Engineer: The target is Se29, from Alphabaculovirus: MNDVVEALTLAQIFTSLRLYHRAISCYNLAVHFFNLLKAHKQLDGSIIKMIDEKILKCVKKCQKLKNTIFINQSTKHYNQSTKQIFTLL

The starting antibody Fv, with its heavy chain (HC) and light chain (LC) each numbered sequentially, is: VH: EVQLVESGGGLIQPGGSLRLSCVVSGFTSPPNWMSWIRQAPGKGLEWVSVILLPNNKYYADSVKGRFTISRDSSQNTLYLQMNSLRAEDTAVYYCARKDHLLYAWGQGTLVTVSS VL: DIQMTQSPSPLSASVGDRVTITCQASQDVDDDLNWYQQKPGKAPKLLIHDATSLQAGVPSRFSGSGSGTDFTFTISSLQPEDIATYYCQQLNSIPFTFGGGTKVEIK

The two are predicted to dock like this:
Amino acid sequence: MNDVVEALTLAQIFTSLRLYHRAISCYNLAVHFFNLLKAHKQLDGSIIKMIDEKILKCVKKCQKLKNTIFINQSTKHYNQSTKQIFTLL
Amino acid sequence: EVQLVESGGGLIQPGGSLRLSCVVSGFTSPPNWMSWIRQAPGKGLEWVSVILLPNNKYYADSVKGRFTISRDSSQNTLYLQMNSLRAEDTAVYYCARKDHLLYAWGQGTLVTVSS
Amino acid sequence: DIQMTQSPSPLSASVGDRVTITCQASQDVDDDLNWYQQKPGKAPKLLIHDATSLQAGVPSRFSGSGSGTDFTFTISSLQPEDIATYYCQQLNSIPFTFGGGTKVEIK
Repeated sequence: MNDVVEALTLAQIFTSLRLYHRAISCYNLAVHFFNLLKAHKQLDGSIIKMIDEKILKCVKKCQKLKNTIFINQSTKHYNQSTKQIFTLL
Repeated sequence: EVQLVESGGGLIQPGGSLRLSCVVSGFTSPPNWMSWIRQAPGKGLEWVSVILLPNNKYYADSVKGRFTISRDSSQNTLYLQMNSLRAEDTAVYYCARKDHLLYAWGQGTLVTVSS
Repeated sequence: DIQMTQSPSPLSASVGDRVTITCQASQDVDDDLNWYQQKPGKAPKLLIHDATSLQAGVPSRFSGSGSGTDFTFTISSLQPEDIATYYCQQLNSIPFTFGGGTKVEIK
């Protein structure tokens, strides 16, 4: 339980810091811990369904982060310019 | 552009087995979410199965224990192994993936289960 | 399992009419609802994702509204090429259930 909470907390922190690849890794780690809970515990069907819903939310978060990475890469290729370098001077 | 092409459909007798394939082409990372959806002739759409990364698999009750979803991560190919086929499994089978803000569909492959 | 009730089915309308299709979920699905168009012999095509968001390349006459359990899909001015069957699908909870479909026909 604590491992899942820690992974999800780190995922939120890395998202806010725009460290999207690290955020994705933390969501994947949360899914791993959820799968361990399902595999190593005798859980009733309602708890299993709750865990599956949380897994789905993690996967949706990963997809949103991947979309953000994809958009940023496409924008970078299109808008790669001296303006950004000049602004940093 | 992402394209999905299903194959492996055909005519099979009840109790038989088929393996469907869905080849994903285009310049993308592996999706977190790929599905099989089916449509019986003249009927509506029915969700069949989904695979979520890293390897979480879920099935409609009507196919649990008989169908297995899987993927080959090296080639972006989705599979549906269909065992113990029944007449009610007769349908066009579509694969679909969620990528970006897109839920792309293939054109489908027909499975006919008949004596 | 979340049941998706779609109405009307079928629906007849004239070119230029405002067409409204509703979809009701048996449980709260937030905005995790898609609308699809399927023409005969073709694969379904995504029109609206996340209840209200128009998919790129889809004409602006298509729109979606709602959240929670009650959703509406609208064609503001029906065109001849809009003859199709329309489906809603919830993507909030597994299994990802579809509505029964609405066949839109021209009078």

Analyst: Every structure and outcome here comes from computational prediction, with nothing measured in an assay.

Engineer: The first candidate pairs HC Leu52Gly in CDR-H2 with LC Leu91Phe in CDR-L3. What happens?

Analyst: The modelled interaction gets weaker. In the starting design, HC Leu52 rests on target Val59, and the LC Leu91 backbone hydrogen-bonds to target Lys60. The candidate cannot be placed reliably on the target, so its contacts are unknown. Glycine removes a hydrophobic side chain and phenylalanine adds bulk; either could be responsible.

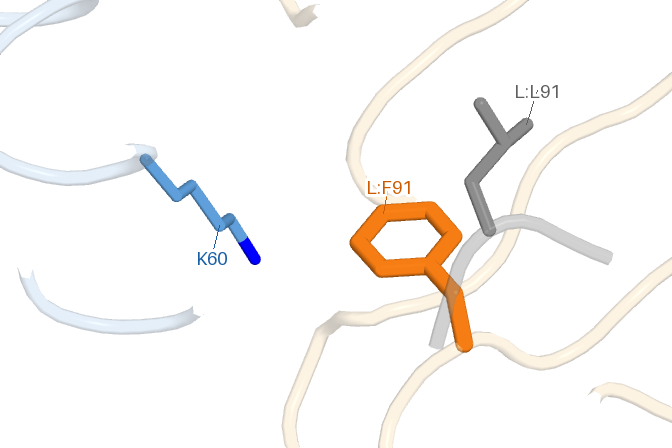
LC Leu91Phe beside target Lys60, with the old side chain gray, the new one orange and target residues blue, as in all the close-ups. Throughout, dashed lines are the polar contacts of just the one model drawn; only those that persist from model to model count as bonds in the text.

Engineer: What about HC Asn32Thr in CDR-H1 with HC Asn56His in CDR-H2?

Analyst: That is a predicted loss. The asparagines at HC 32 and 56 hydrogen-bond to target Lys66 and Asn35, respectively. Threonine instead lies against target Gln63, while histidine only grazes target Ile55. The binder shifts and picks up LC salt bridges, which apparently do not make up for the lost hydrogen bonds. The starting design remains the current lead.

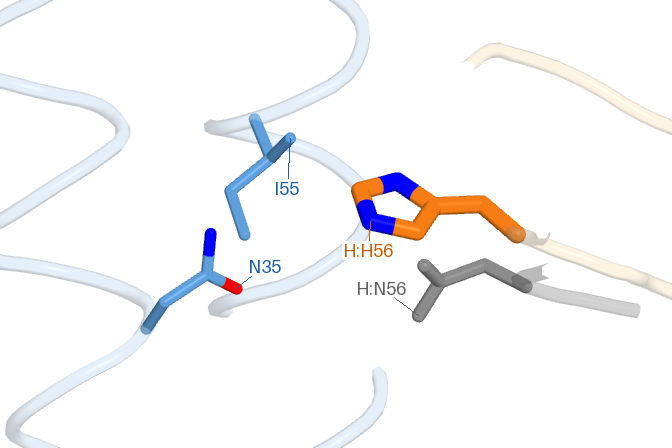
HC Asn56His with target Asn35 and Ile55, the old binder overlaid on the new pose.

Engineer: And HC Lys98His, in CDR-H3?

Analyst: It is predicted to improve binding and becomes the current lead. Lysine hardly reaches target Gln63, whereas with histidine the backbone hydrogen-bonds to it, although HC His100 loses its contacts with target Asn67 and Phe70. This target helix is rich in lysine, so shedding a positive charge plausibly eases repulsion.

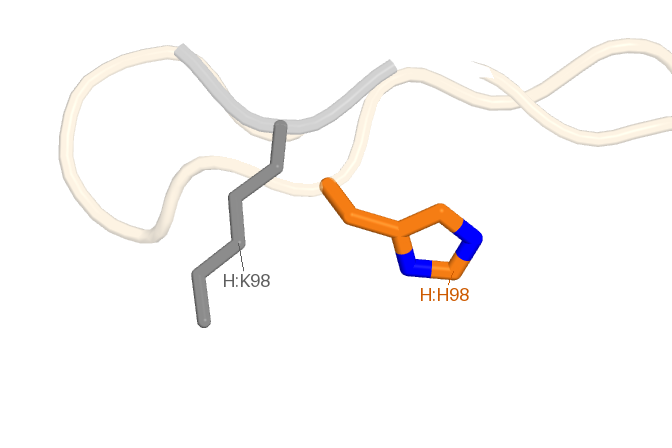
HC Lys98His, with no target residue near enough to be drawn.

Engineer: How does HC Leu52Ile do alongside LC Asn92Tyr in CDR-L3?

Analyst: The modelled interaction gets stronger, and both changes are kept. Leucine at HC 52 contacts target Leu56 and Val59; isoleucine keeps only Val59. LC Asn92 skims the surface, but tyrosine lies against target Glu53 and Lys57, whose long side chains can support a ring. Nearby, LC Ser93 gains a hydrogen bond to target Glu53, and LC Asp32 a salt bridge to target Lys57. This candidate alone cannot divide the credit.

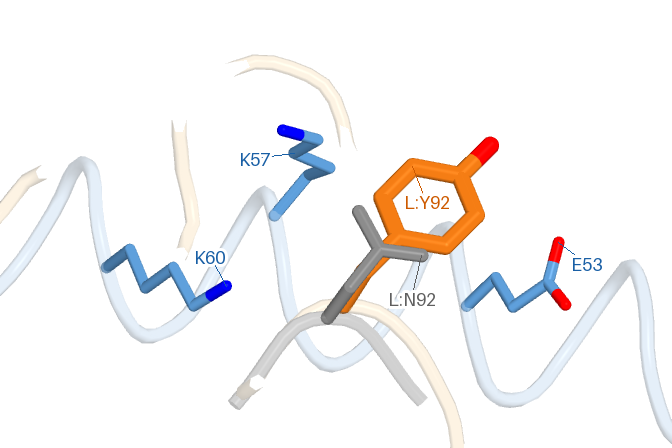
LC Asn92Tyr with target Glu53, Lys57 and Lys60.

Engineer: What does HC Tyr58Met do in CDR-H2?

Analyst: It is predicted to impair binding. Tyrosine both presses against target Asp52 and hydrogen-bonds to it. Methionine keeps the contact but has no hydroxyl to donate a bond. LC Asp30 and Asp32 also lose their salt bridges to target Lys57, so the cost may extend beyond this position.

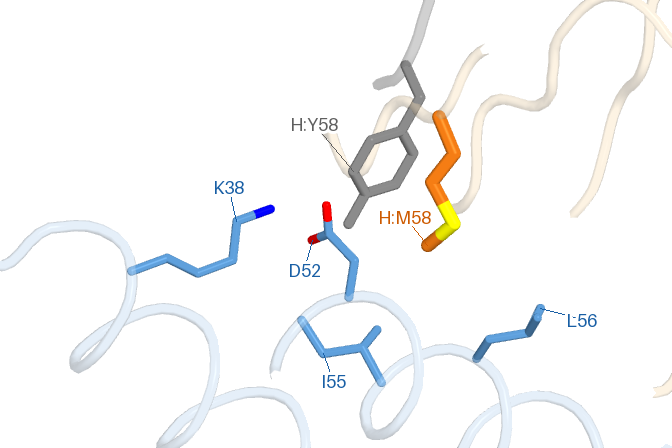
HC Tyr58Met with target Lys38, Asp52, Ile55 and Leu56.

Engineer: Suppose we combine HC His100Tyr in CDR-H3 with LC Leu91Asp.

Analyst: That gives a predicted gain, and the pair joins the current lead. HC His100 leans on target Lys64, while tyrosine makes only glancing contact with target Lys60 and Asn67. At LC 91, a backbone hydrogen bond to target Lys60 gives way to a salt bridge. That charge pairing is the likelier explanation, though the two changes arrive together.

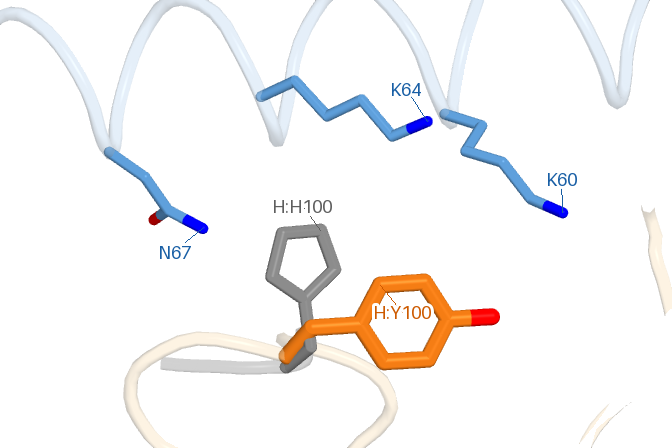
HC His100Tyr with target Lys60, Lys64 and Asn67.

Engineer: How about HC Asn32Asp with LC Tyr92Asn?

Analyst: The pair weakens the modelled interaction. At HC 32, aspartate turns the hydrogen bond with target Lys66 into a salt bridge, but gives up contact with target Val59. At LC 92, asparagine cannot reproduce the ring's packing against target Glu53 and Lys57. LC Asp50 also loses its salt bridge to target Lys64. The new charge pair seems not to offset these losses.

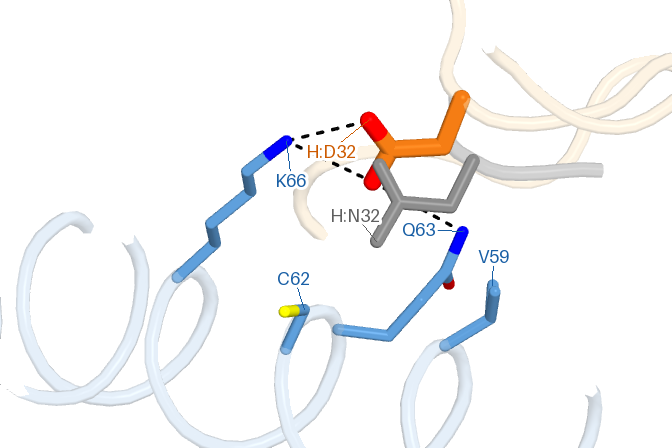
HC Asn32Asp with target Val59, Cys62, Gln63 and Lys66.

Engineer: What comes of LC Asp50Glu, in CDR-L2?

Analyst: Predicted binding is about the same, so aspartate stays. It forms salt bridges with target Lys60 and Lys64. The longer glutamate keeps only Lys64, while the LC Asp91 backbone gains a hydrogen bond to target Lys60. Either acid appears to suit this positive patch.

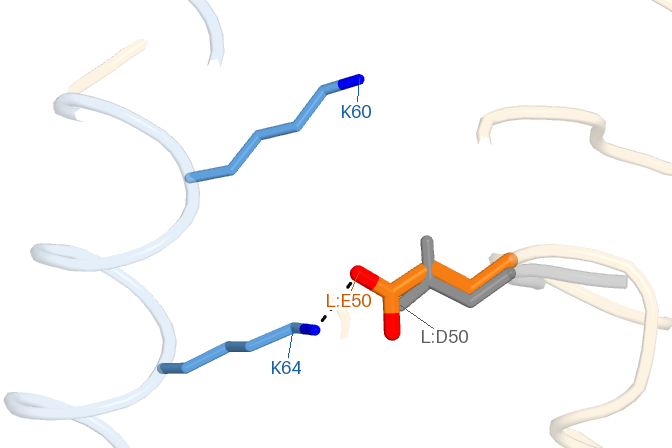
LC Asp50Glu with target Lys60 and Lys64.

Engineer: And HC Ile52Leu on its own?

Analyst: The prediction is a loss. Isoleucine sits against target Val59, whereas leucine contacts target Leu56 instead. Elsewhere, HC Leu101 lets go of target Phe70, and LC Tyr92 of target Glu53. The two side chains are equally large and similarly hydrophobic, so I infer that isoleucine's branch near the backbone fits better. It also suggests that isoleucine contributes to the earlier paired gain.

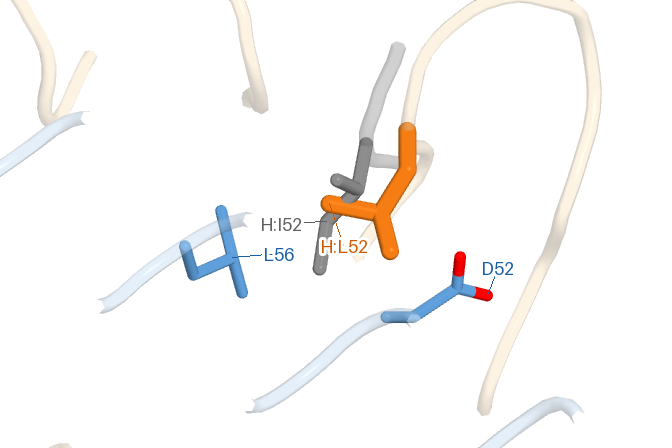
HC Ile52Leu with target Asp52 and Leu56, the old binder overlaid on the new pose.

Engineer: What happens with HC Tyr58Asn?

Analyst: The modelled interaction gets much weaker. Like tyrosine, asparagine touches and hydrogen-bonds to target Asp52, so the local contacts do not explain the drop. Farther away, HC Asn32 loses target Val59 and Lys66. Taken with the methionine result, this suggests the position needs tyrosine's size and reach as well as a hydrogen bond donor.

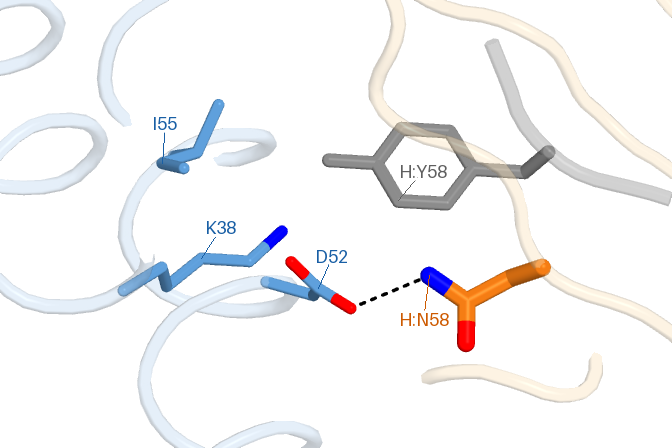
HC Tyr58Asn with target Lys38, Asp52 and Ile55.

Engineer: Take HC Asn32Tyr and HC Trp33Tyr, neighbors in CDR-H1.

Analyst: Together they are predicted to impair binding. Tyrosine at HC 32 spreads over target Val59, Lys60 and Gln63, but sacrifices asparagine's hydrogen bond to target Lys66. HC Trp33 covers target Leu56 and Lys60, while the smaller tyrosine ring keeps only Leu56. Either loss could outweigh the added packing.

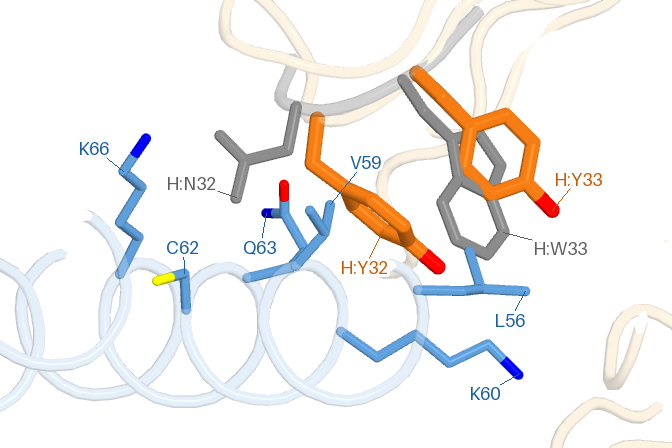
HC Asn32Tyr and HC Trp33Tyr with target Leu56, Val59, Lys60, Cys62, Gln63 and Lys66.

Engineer: What about HC His98Arg with LC Pro95Tyr in CDR-L3?

Analyst: That is a large predicted loss. HC His98 only brushes target Gln63 in the current lead. Arginine packs against it and forms a hydrogen bond, but brings positive charge close to target Lys60. LC Pro95 lightly touches target Lys49, and tyrosine finds no stable partner. Charge repulsion is a plausible cause, as is losing a proline that may shape the loop.

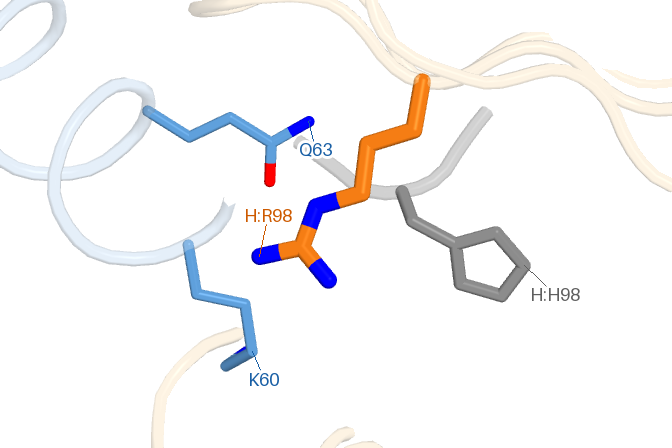
HC His98Arg with target Lys60 and Gln63.

Engineer: How does LC Ser93Ala fare, in the same LC loop?

Analyst: It weakens the modelled interaction. Serine nestles against target Glu53 and hydrogen-bonds to it; alanine lacks the hydroxyl and merely grazes target Leu56. The neighboring LC Tyr92 loses target Glu53 too, so this small polar side chain probably helps seat the loop.

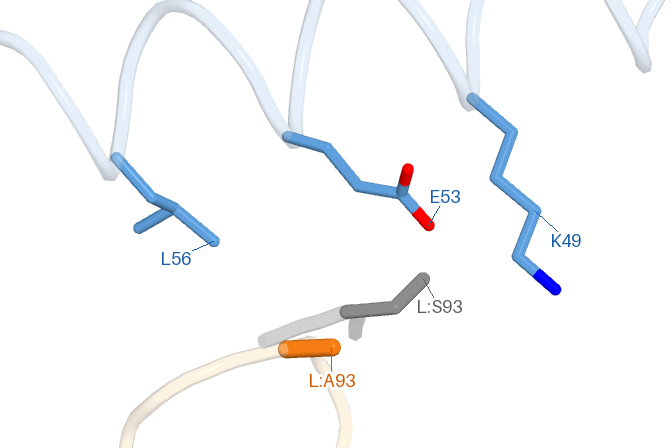
LC Ser93Ala with target Lys49, Glu53 and Leu56.

Engineer: And HC Leu101Phe in CDR-H3 with LC Asp32Pro in CDR-L1?

Analyst: Predicted binding falls sharply. HC Leu101 fits against target Asn67, Phe70 and Ile71, but phenylalanine retains only Asn67. Proline at LC 32 erases aspartate's salt bridges to target Lys57 and Lys60, and may distort the loop. Hydrophobic packing and charge pairing both suffer, so neither change can take all the blame.

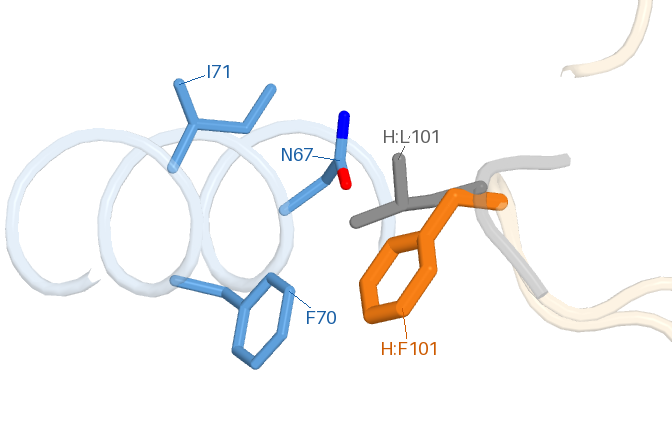
HC Leu101Phe with target Asn67, Phe70 and Ile71.

Engineer: What does LC Asp91Lys do?

Analyst: The modelled interaction becomes far weaker. The salt bridge to target Lys60 is replaced by a backbone hydrogen bond, and LC Asp32 loses its bridge to target Lys57. This single change reverses the charge beside a target lysine, which supports the idea that the position favors an acid.

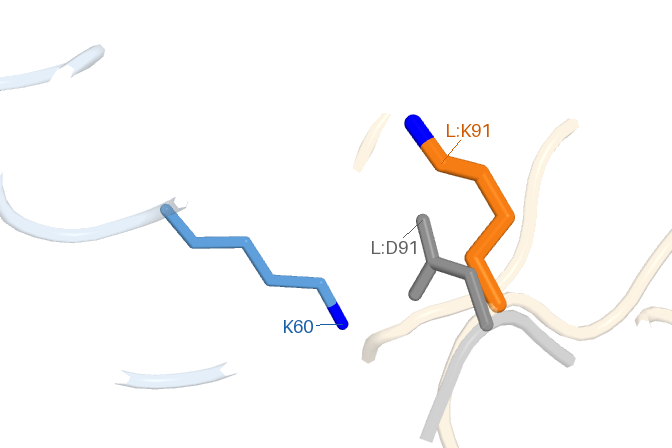
LC Asp91Lys with target Lys60.

Engineer: How about HC Pro30Glu in CDR-H1 with HC Pro54Leu in CDR-H2?

Analyst: They bring a predicted gain and enter the current lead. HC Pro30 has no consistent contact, and glutamate only just reaches target Lys66. HC Pro54 skims target Val31 and Asn35, whereas leucine settles against target Val31 and His32. Its neighbor HC Leu53 now contacts target Asn28 and Val31. The broader packing on this second stretch of helix looks like the main benefit, though neither change is tested alone.

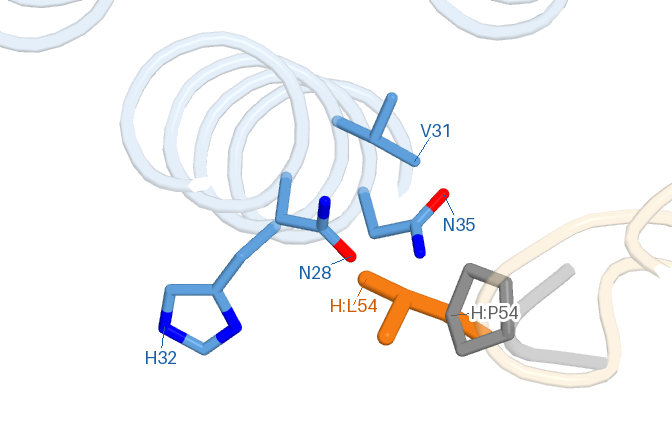
HC Pro54Leu with target Asn28, Val31, His32 and Asn35.

Engineer: What if CDR-H3 takes HC His98Lys and HC Leu101Arg?

Analyst: That is predicted to impair binding. Lysine still touches target Gln63, but loses the backbone hydrogen bond that histidine makes in the current lead, and sits near the like charge of target Lys60. Arginine keeps leucine's contact with target Phe70 but not Asn67. HC Leu54 also comes away from target Val31 and His32. Added positive charge again seems a poor match.

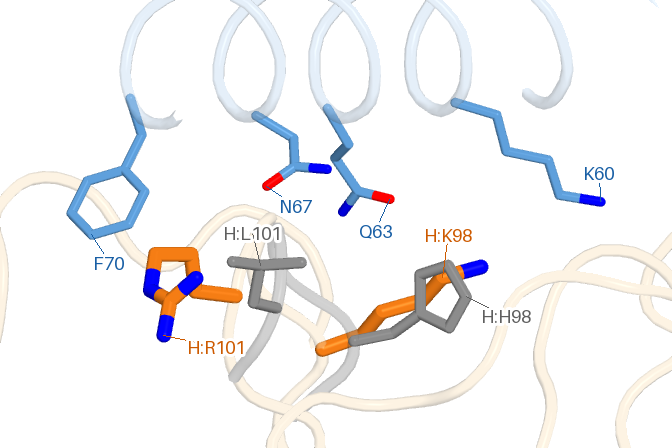
HC Leu101Arg and HC His98Lys with target Lys60, Gln63, Asn67 and Phe70.

Engineer: And HC Asn32Asp together with HC Ile52Leu?

Analyst: The predicted loss is large. HC Asn32 makes only light contacts in the current lead, and aspartate adds a hydrogen bond to target Gln63 and a salt bridge to target Lys66. Yet leucine at HC 52 loosens the contact with target Val59, and HC Leu53 loses target Asn28, Val31 and Val59. Leucine is unfavorable alone in an earlier candidate, so disrupted CDR-H2 packing is a reasonable suspect, without clearing aspartate.

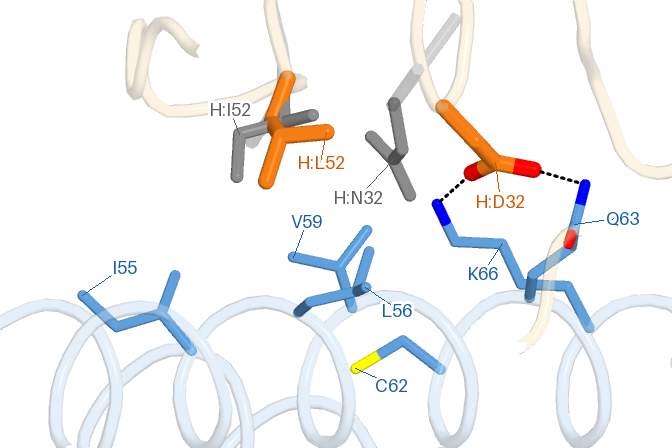
HC Asn32Asp and HC Ile52Leu with target Ile55, Leu56, Val59, Cys62, Gln63 and Lys66.

Engineer: Which design comes out best overall?

Analyst: The one carrying HC Pro30Glu, Leu52Ile, Pro54Leu, Lys98His and His100Tyr, with LC Leu91Asp and Asn92Tyr. Its modelled interaction is far stronger than the starting design's, and its interface is predicted with confidence. Its sequence is: VH: EVQLVESGGGLIQPGGSLRLSCVVSGFTSEPNWMSWIRQAPGKGLEWVSVIILLNNKYYADSVKGRFTISRDSSQNTLYLQMNSLRAEDTAVYYCARHDYLLYAWGQGTLVTVSS VL: DIQMTQSPSPLSASVGDRVTITCQASQDVDDDLNWYQQKPGKAPKLLIHDATSLQAGVPSRFSGSGSGTDFTFTISSLQPEDIATYYCQQDYSIPFTFGGGTKVEIK

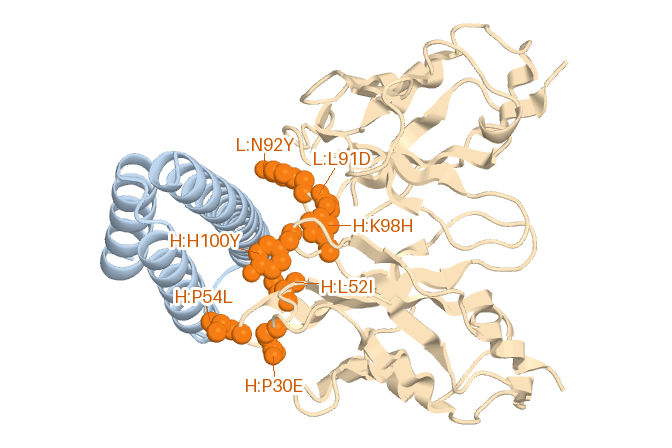
The whole final complex, with the target pale blue, the binder pale orange and side chains that differ from the start as orange spheres.

Engineer: So what does this target want from a binder?

Analyst: The predictions favor acids facing its lysines. LC Asp30, Asp32, Asp50 and Asp91 pair with the patch formed by target Lys57, Lys60 and Lys64, and glutamate is tolerated at LC 50.

They also favor well-fitted hydrophobic side chains. HC Trp33, HC Ile52 and LC Phe96 cover target Leu56 and Val59, HC Leu53 and Leu54 extend onto target Val31, and HC Leu101 meets target Phe70. The target's acids suit hydroxyls and rings: HC Tyr58 at target Asp52, and LC Tyr92 and Ser93 at target Glu53. HC Asn56 adds a hydrogen bond to target Asn35.

The predictions argue against positive charge near target Lys60, at LC 91 or HC 98, against leucine at HC 52, and against giving up HC Tyr58 or the LC Ser93 hydroxyl. Every candidate replacing HC Asn32 also fares worse, though always with a second change. Even a new salt bridge there does not bring a predicted gain when packing is lost elsewhere.